# Substitutions in a minibinder against YcgL domain-containing protein swp_2294

Target, swp_2294: MICAVYKSLRKADSYLFVEKRNEFERVPEALMAMFGEPQLVMMLPIDKRDHLGFADIKKVKAELKDKGFYLQLPPPVVNLLEQHKKDIGFNPE

Starting binder: SEIEEIKRQIEYVKEFIIMLIIMLAEKGLSDEDIERLINEIGRLYRRLKILYIALYYAKAREQQ

Modelled complex:
């Protein structure tokens, strides 16, 4: 399996994995609105490797098969509550 | 804690950089593929520097 990995310009350090390049039909509209215009980073051959640094490849493969996408968000920071307006207004800075 | 959250962010960024470097070593990459990978690695590296600075100040605050 080769998937396409996109980054978000609106949600820093967030990545969207989809089964095929330029195909976002299975991604919820609300998620695409939050994520913004996807910017291609790479084509990832997830079948060739058991480990790719951080990613739980088995989890990514399962989500892609089940939902057609996998969203990778960075872990929250302690000050996330004071940054709640980022989620409401899409104001990442 | 604030320190633990920052450490998790650092590990997340480091792990993604490692994945991008592994992909940069793949054969058959186009010049565009290489450019996209290098650009994202650079962006994440700058992010990592910011996170280490934040960790320094968080540790300083805890000593108060």
């Amino acid at each position: 399996m080769i998937c396409a990995v996109y980054k978000s310009l609106r949600k820093a350090d967030s990545y969207l994995f989809v089964e095929k390049r330029n195909e976002f039909e299975r991604v919820p509209e609300a998620l695409m609105a939050m994520f913004g215009e996807p910017q291609l980073v790479m084509m990832l051959p997830i079948d060739k490797r058991d480990h790719l640094g951080f990613a739980d490849i088995k989890k990514v493969k399962a989500e892609l098969k089940d939902k057609g996408f996998y969203l990778q968000l960075p872990p929250p920071v302690v000050n996330l509550l004071e940054q709640h307006k980022k989620d409401i207004g899409f104001n990442p800075e | 804690s604030e320190i633990e959250e920052i450490k998790r962010q650092i590990e997340y960024v480091k792990e993604f950089i490692i994945m991008l470097i592994i992909m940069l070593a793949e054969k058959g990459l186009s010049d565009e593929d290489i450019e996209r990978l290098i650009n994202e690695i650079g962006r994440l590296y700058r992010r990592l520097k910011i996170l280490y600075i934040a960790l320094y100040y968080a540790k300083a605050r805890e000593q108060q």

All structures and binding outcomes here come from computation, and none has been measured.

## Trial 1: Leu37Ile

The starting binder is the first template. Its Leu37, in helix 2, rests against Met42 on a target strand. The substitution is predicted to be harmless but brings no gain, so the template stays. Ile37 also contacts target Met42, suggesting that either aliphatic shape fits.

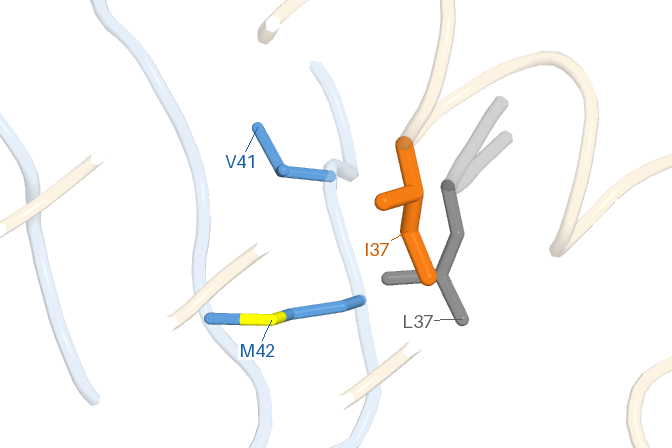
Leu37Ile near target Val41 and Met42, with the old side chain gray, the new one orange and target residues blue. Throughout, dashed lines are the polar contacts of just the one model drawn; the text counts only contacts that most of the models share.

## Trial 2: Ile22Asp

Binder Ile22, in helix 1, only grazes target Arg49 and Leu52. Aspartate here is expected to reduce affinity sharply, and the template is kept. No reliable binding arrangement emerges, and the sparse original contacts do not explain why.

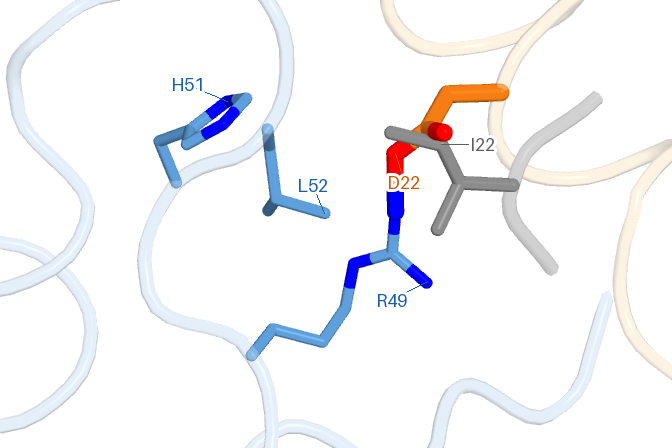
Ile22Asp beside target Arg49, His51 and Leu52.

## Trial 3: Glu5Trp

Early in binder helix 1, Glu5 brushes the target loop at Pro76, Val77 and Val78. Tryptophan is predicted to be very harmful and is dropped. The binder's placement becomes uncertain, perhaps because the rigid indole is too bulky beside this loop.

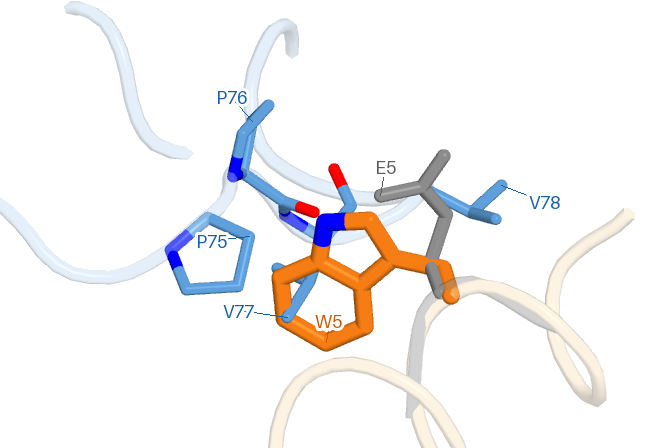
Glu5Trp laid onto the earlier design's pose, near target Pro75 through Val78.

## Trial 4: Tyr12His

Tyr12 in binder helix 1 hydrogen-bonds to the backbone of target Asp13 and lies against that residue, Gln72, Leu73, Pro74 and Pro75. The substitution is expected to reduce affinity greatly and is not kept. No convincing complex forms in the model. The shorter, more polar histidine probably cannot both reach the backbone and cover the prolines.

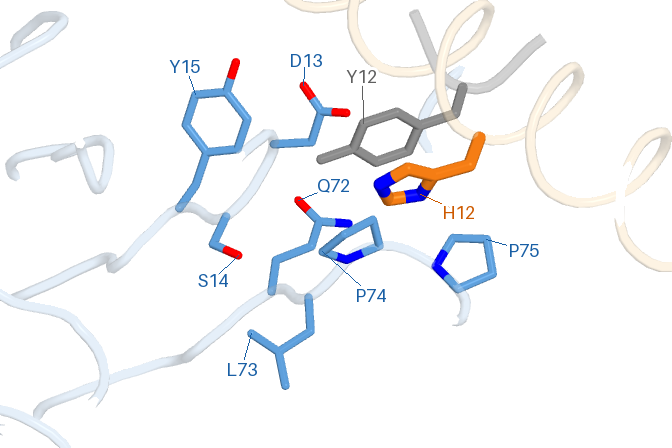
Tyr12His among target Asp13, Tyr15 and Gln72 through Pro75.

## Trial 5: Glu5Gln + Met19Trp + Leu37Trp

Binder Glu5 skims target Pro76 through Val78, Met19 in helix 1 meets target Met42, Leu52 and Phe54, and Leu37 also leans on target Met42. The set is predicted to be very harmful, leaving the template unchanged. The binder cannot be placed with confidence. Two indoles may crowd target Met42, though no single substitution can be blamed.

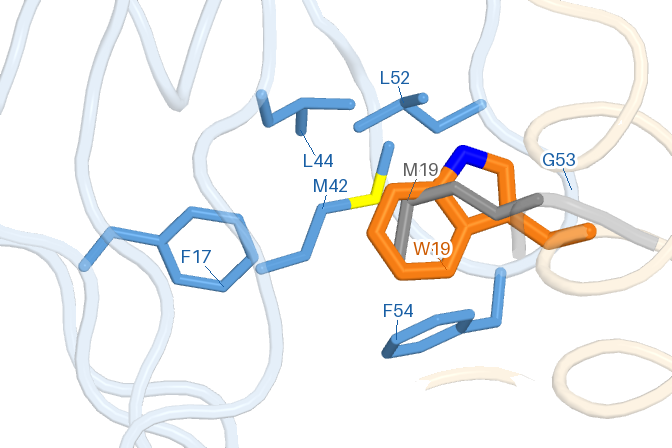
Met19Trp near target Met42, Leu52 and Phe54.

## Trial 6: Arg43Asn

From binder helix 2, Arg43 forms a salt bridge with target Asp13 and a hydrogen bond to target Tyr15, despite the like charge of target Lys7 nearby. Asparagine is expected to reduce affinity severely and is set aside. The modelled pose is unreliable, plausibly because a short, neutral side chain lacks the charge and reach for those bonds.

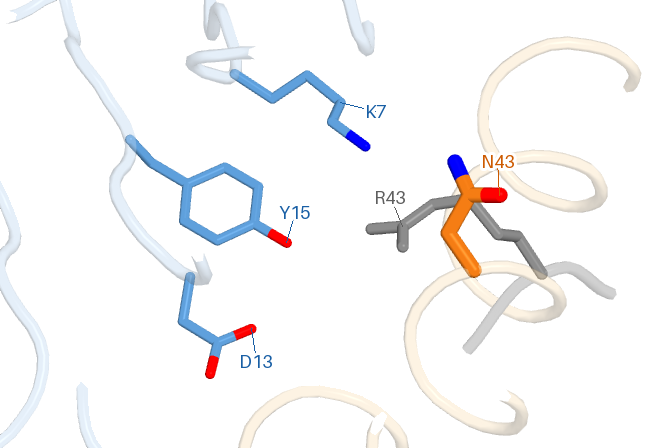
Arg43Asn near target Lys7, Asp13 and Tyr15.

## Trial 7: Gln9Arg + Leu37Phe

Gln9 in binder helix 1 hydrogen-bonds to the backbone of target Pro75 and touches target Val77, while binder Leu37 sits on target Met42. The pair is predicted to be harmful, and the template stands.

Arg9 keeps the glutamine's contacts and adds target Pro74 and a salt bridge to target Asp13. Phe37 stays on target Met42, which binder Phe16 now reaches and binder Met23 loses. Binder Glu40 also stops packing against target Tyr15. This rearrangement may outweigh the new salt bridge.

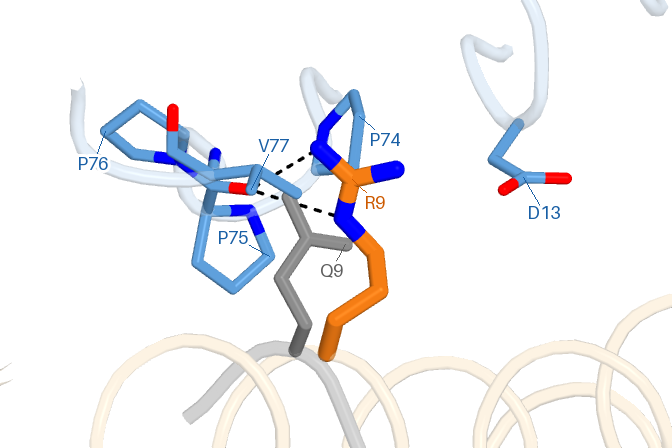
Gln9Arg near target Asp13 and Pro74 through Val77.

## Trial 8: Glu5Met + Ile22Asp + Arg47Lys

Binder Glu5 and Ile22 make only glancing contact with target loops, while Arg47 in helix 2 lies against target Asp13 and forms a salt bridge with it. Together the substitutions are expected to enhance affinity, and the variant becomes the template.

Met5 settles on target Val77 and Val78, Asp22 pairs with target Arg49, and Lys47 preserves the bridge to target Asp13. Binder Tyr12 and Met19 lose touch with target Leu73 and Leu52, respectively. Flexible, nonpolar methionine plausibly suits the valines, but the credit cannot be divided. Since Ile22Asp alone was predicted to be very harmful, its effect apparently depends on the accompanying substitutions.

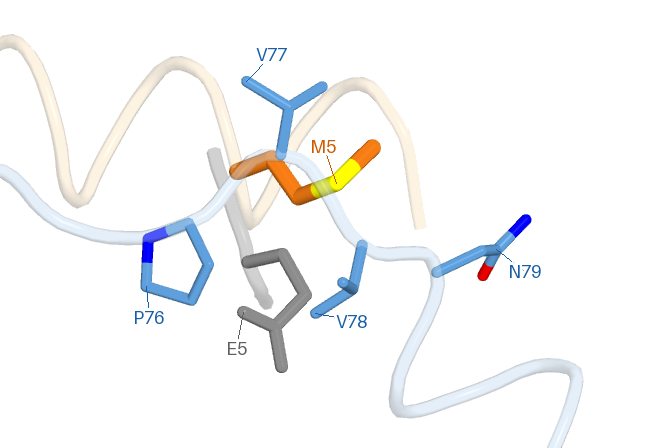
Glu5Met beside target Pro76, Val77, Val78 and Asn79.

## Trial 9: Tyr45Lys

Tyr45 in binder helix 2 has no persistent contact with the target. Lysine is predicted to be helpful and joins the template. It makes no lasting contact either, so the interface does not explain the gain. Lysine's greater helix propensity might favor the binder's own fold.

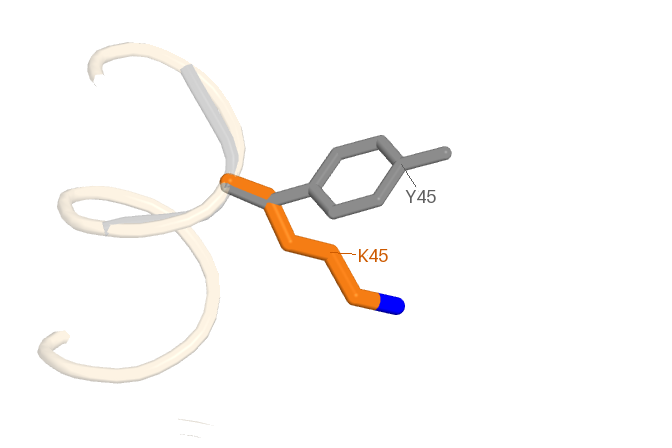
Tyr45Lys, with the old binder laid onto the new pose and no target residue close enough to draw.

## Trial 10: Phe16Trp + Met19Leu

In binder helix 1, Phe16 contacts target Tyr15 and Phe54, and Met19 now contacts target Met42, Leu44 and Phe54. This pair is expected to enhance affinity and is carried forward as the new template.

Both positions keep their partners. Trp16 extends to target Val5 and Phe17, and Leu19 to target Arg49 and Leu52, although binder Met5 slips off target Val78. Fuller coverage of this largely hydrophobic patch is the likely reason, with neither substitution tested alone.

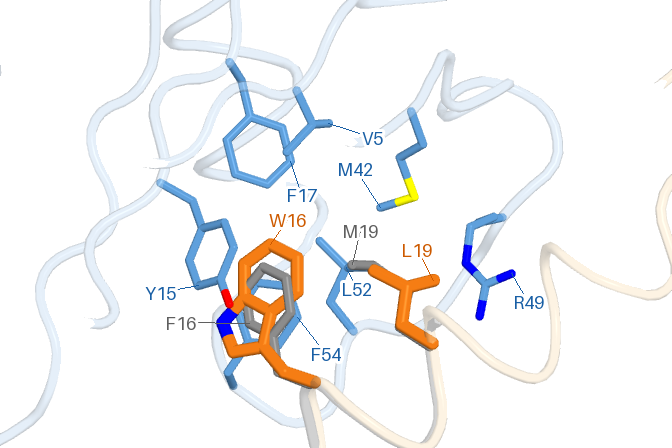
Phe16Trp + Met19Leu among target Val5, Tyr15, Phe17, Met42, Arg49, Leu52 and Phe54.

## Trial 11: Glu15Asp + Leu19Glu + Leu37Glu

Glu15 in binder helix 1 lies on target Gly53 and Phe54. Binder Leu19 covers target Met42, Leu44, Arg49, Leu52 and Phe54, and Leu37 shares target Met42. A large loss of affinity is expected, so the template stays.

Asp15 and Glu37 retain their neighbors. Glu19 bonds to target Arg49 and the Gly53 backbone but leaves Met42 and Leu44. Binder Asp22 loses its bridge to target Arg49, and binder Arg61 its contact with target Gln83. Stripping water from carboxylates on a nonpolar surface probably costs more than the new bonds return.

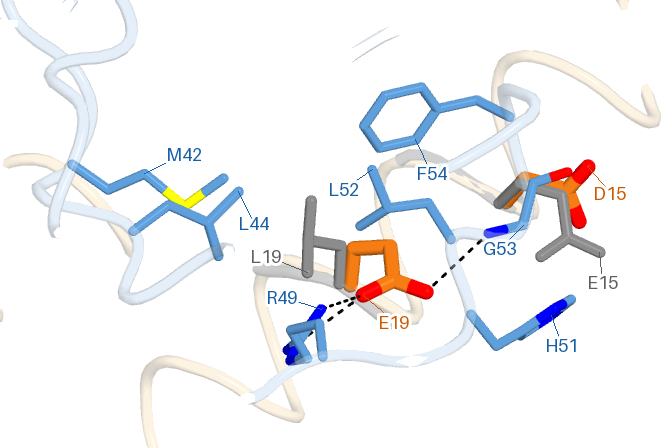
Glu15Asp + Leu19Glu near target Met42, Leu44, Arg49, Leu52, Gly53 and Phe54.

## Trial 12: Arg36Trp + Leu44Met

In binder helix 2, Arg36 lies along target Leu40 and Val41, close to the like-charged target Arg21, and Leu44 grazes target Asp13 and Tyr15. The combination is predicted to be very harmful and is discarded.

Met44 engages target Tyr15 and binder Met5 regains target Val78, but Trp36 hardly reaches the strand. Binder Gln9 and Arg61 lose target Val77 and Gln83, respectively. The lost packing may matter more than relieving charge repulsion.

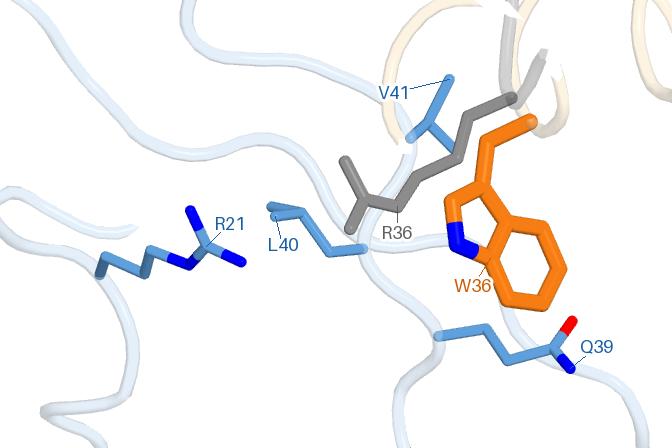
Arg36Trp near target Arg21, Gln39, Leu40 and Val41.

## Trial 13: Tyr12Gln + Trp16Gly + Arg61Pro

Binder Tyr12 spans target Asp13, Phe54 and Gln72 through Pro75, and Trp16 covers target Val5, Tyr15, Phe17 and Phe54. Late in binder helix 2, Arg61 touches target Gln83 and pairs with target Asp87. The substitutions are expected to reduce affinity drastically and are not adopted.

No dependable pose is found. Two aromatic anchors vanish, and glycine and proline both tend to destabilize helices, so several causes are plausible.

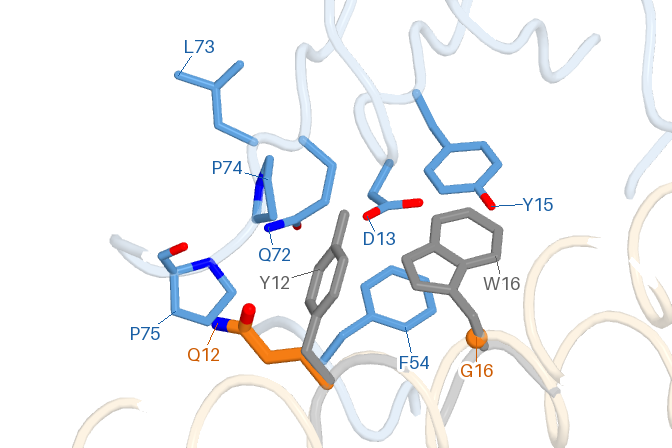
Tyr12Gln + Trp16Gly laid onto the earlier design's pose, near target Asp13, Tyr15, Phe54 and Gln72 through Pro75.

## Trial 14: Arg36Asn + Glu40Gln + Ile53Leu

Along binder helix 2, Arg36 contacts target Leu40 and Val41, and Ile53 brushes target His84. Binder Glu40 forms a salt bridge with target Lys7, hydrogen-bonds to target Tyr15 and rests on Tyr15 and Val41. The set is predicted to be harmful, and the template is retained.

Asn36 gains a hydrogen bond to the target Leu40 backbone, binder Met5 reaches target Val78, and Leu53 makes no stable contact. Gln40 still bonds to target Tyr15 but loses the salt bridge, while binder Arg43 releases target Asp13 and Tyr15. A weakened polar network may be responsible.

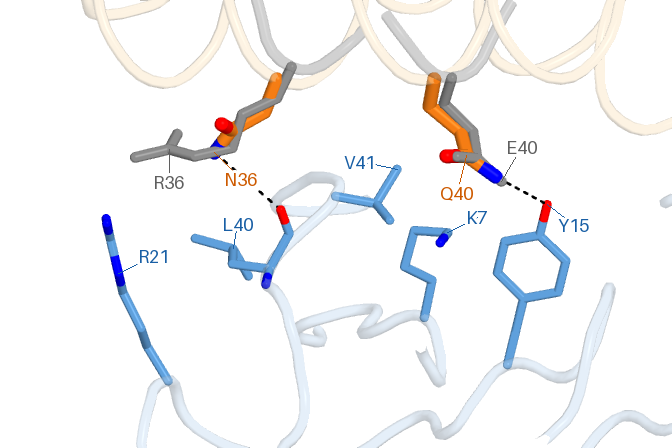
Arg36Asn + Glu40Gln near target Lys7, Tyr15, Arg21, Leu40 and Val41.

## Trial 15: Arg8Ala

Arg8 in binder helix 1 leans on target Pro75. Alanine is predicted to be harmless, with no clear benefit, so arginine remains. Ala8 still touches the proline, and binder Met5 picks up target Val78. The long, charged side chain seems dispensable.

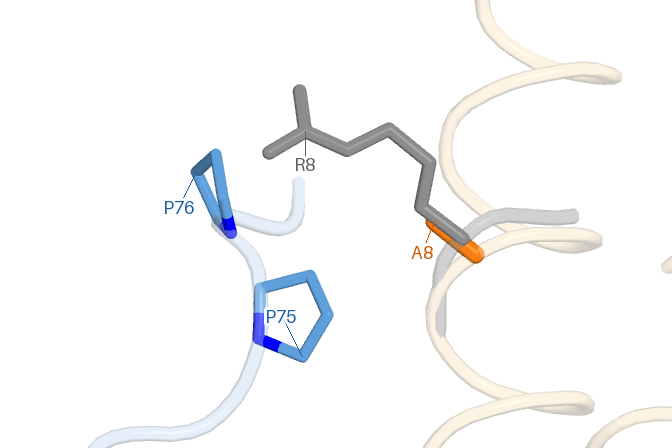
Arg8Ala beside target Pro75 and Pro76.

## Trial 16: Leu20Asp + Glu40Thr

Leu20 in binder helix 1 contacts target Met42, while binder Glu40 engages target Lys7, Tyr15 and Val41. The pair is expected to reduce affinity greatly and is not kept.

Asp20 scarcely meets target Met42, and Thr40 keeps only target Val41. Farther away, binder Leu51, Tyr57 and Arg61 lose packing with target Leu80, Asp87 and Gln83, respectively. Giving up hydrophobic contact and polar bonds together probably loosens the interface.

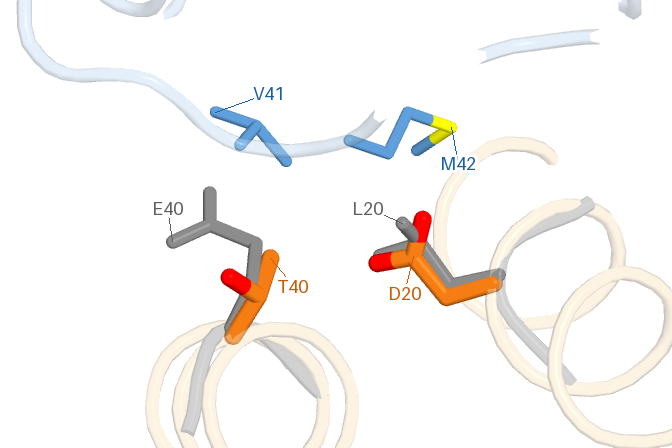
Leu20Asp + Glu40Thr near target Val41 and Met42, with the old binder laid onto the new pose.

## The resulting design and what the target favors

The best design is the template from trial 10, carrying Glu5Met + Phe16Trp + Met19Leu + Ile22Asp + Tyr45Lys + Arg47Lys. Its interface is modelled with confidence, and its predicted binding is far better than the starting binder's.

Final binder: SEIEMIKRQIEYVKEWIILLIDMLAEKGLSDEDIERLINEIGRLKRKLKILYIALYYAKAREQQ

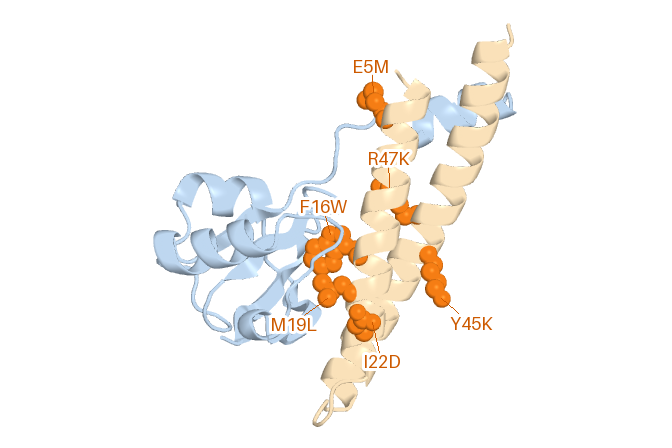
The final complex, with the target pale blue, the binder pale orange and side chains that differ from the start as orange spheres.

The predictions favor a hydrophobic center, with binder Trp16 on the target's Tyr15, Phe17 and Phe54, and binder Leu19, Leu20, Met23 and Leu37 (or Ile37) around target Met42. Along the target's Pro74 to Val77 loop, they favor binder Tyr12, hydrogen-bonding Gln9 and flexible Met5, while position 8 tolerates alanine.

Around this center, they favor complementary charges: binder Glu40 for target Lys7, Arg43 and Lys47 for target Asp13, and, in this sequence context, Asp22 for target Arg49. Binder Arg61 also pairs with target Asp87, and Lys45 is preferred without touching the target.

The predictions disfavor tryptophan at binder position 5, histidine at 12 and asparagine at 43. On evidence from combined substitutions only, they also argue against acids at 19, 20 and 37, aromatic bulk at 36 and 37, and removing the charge at 40.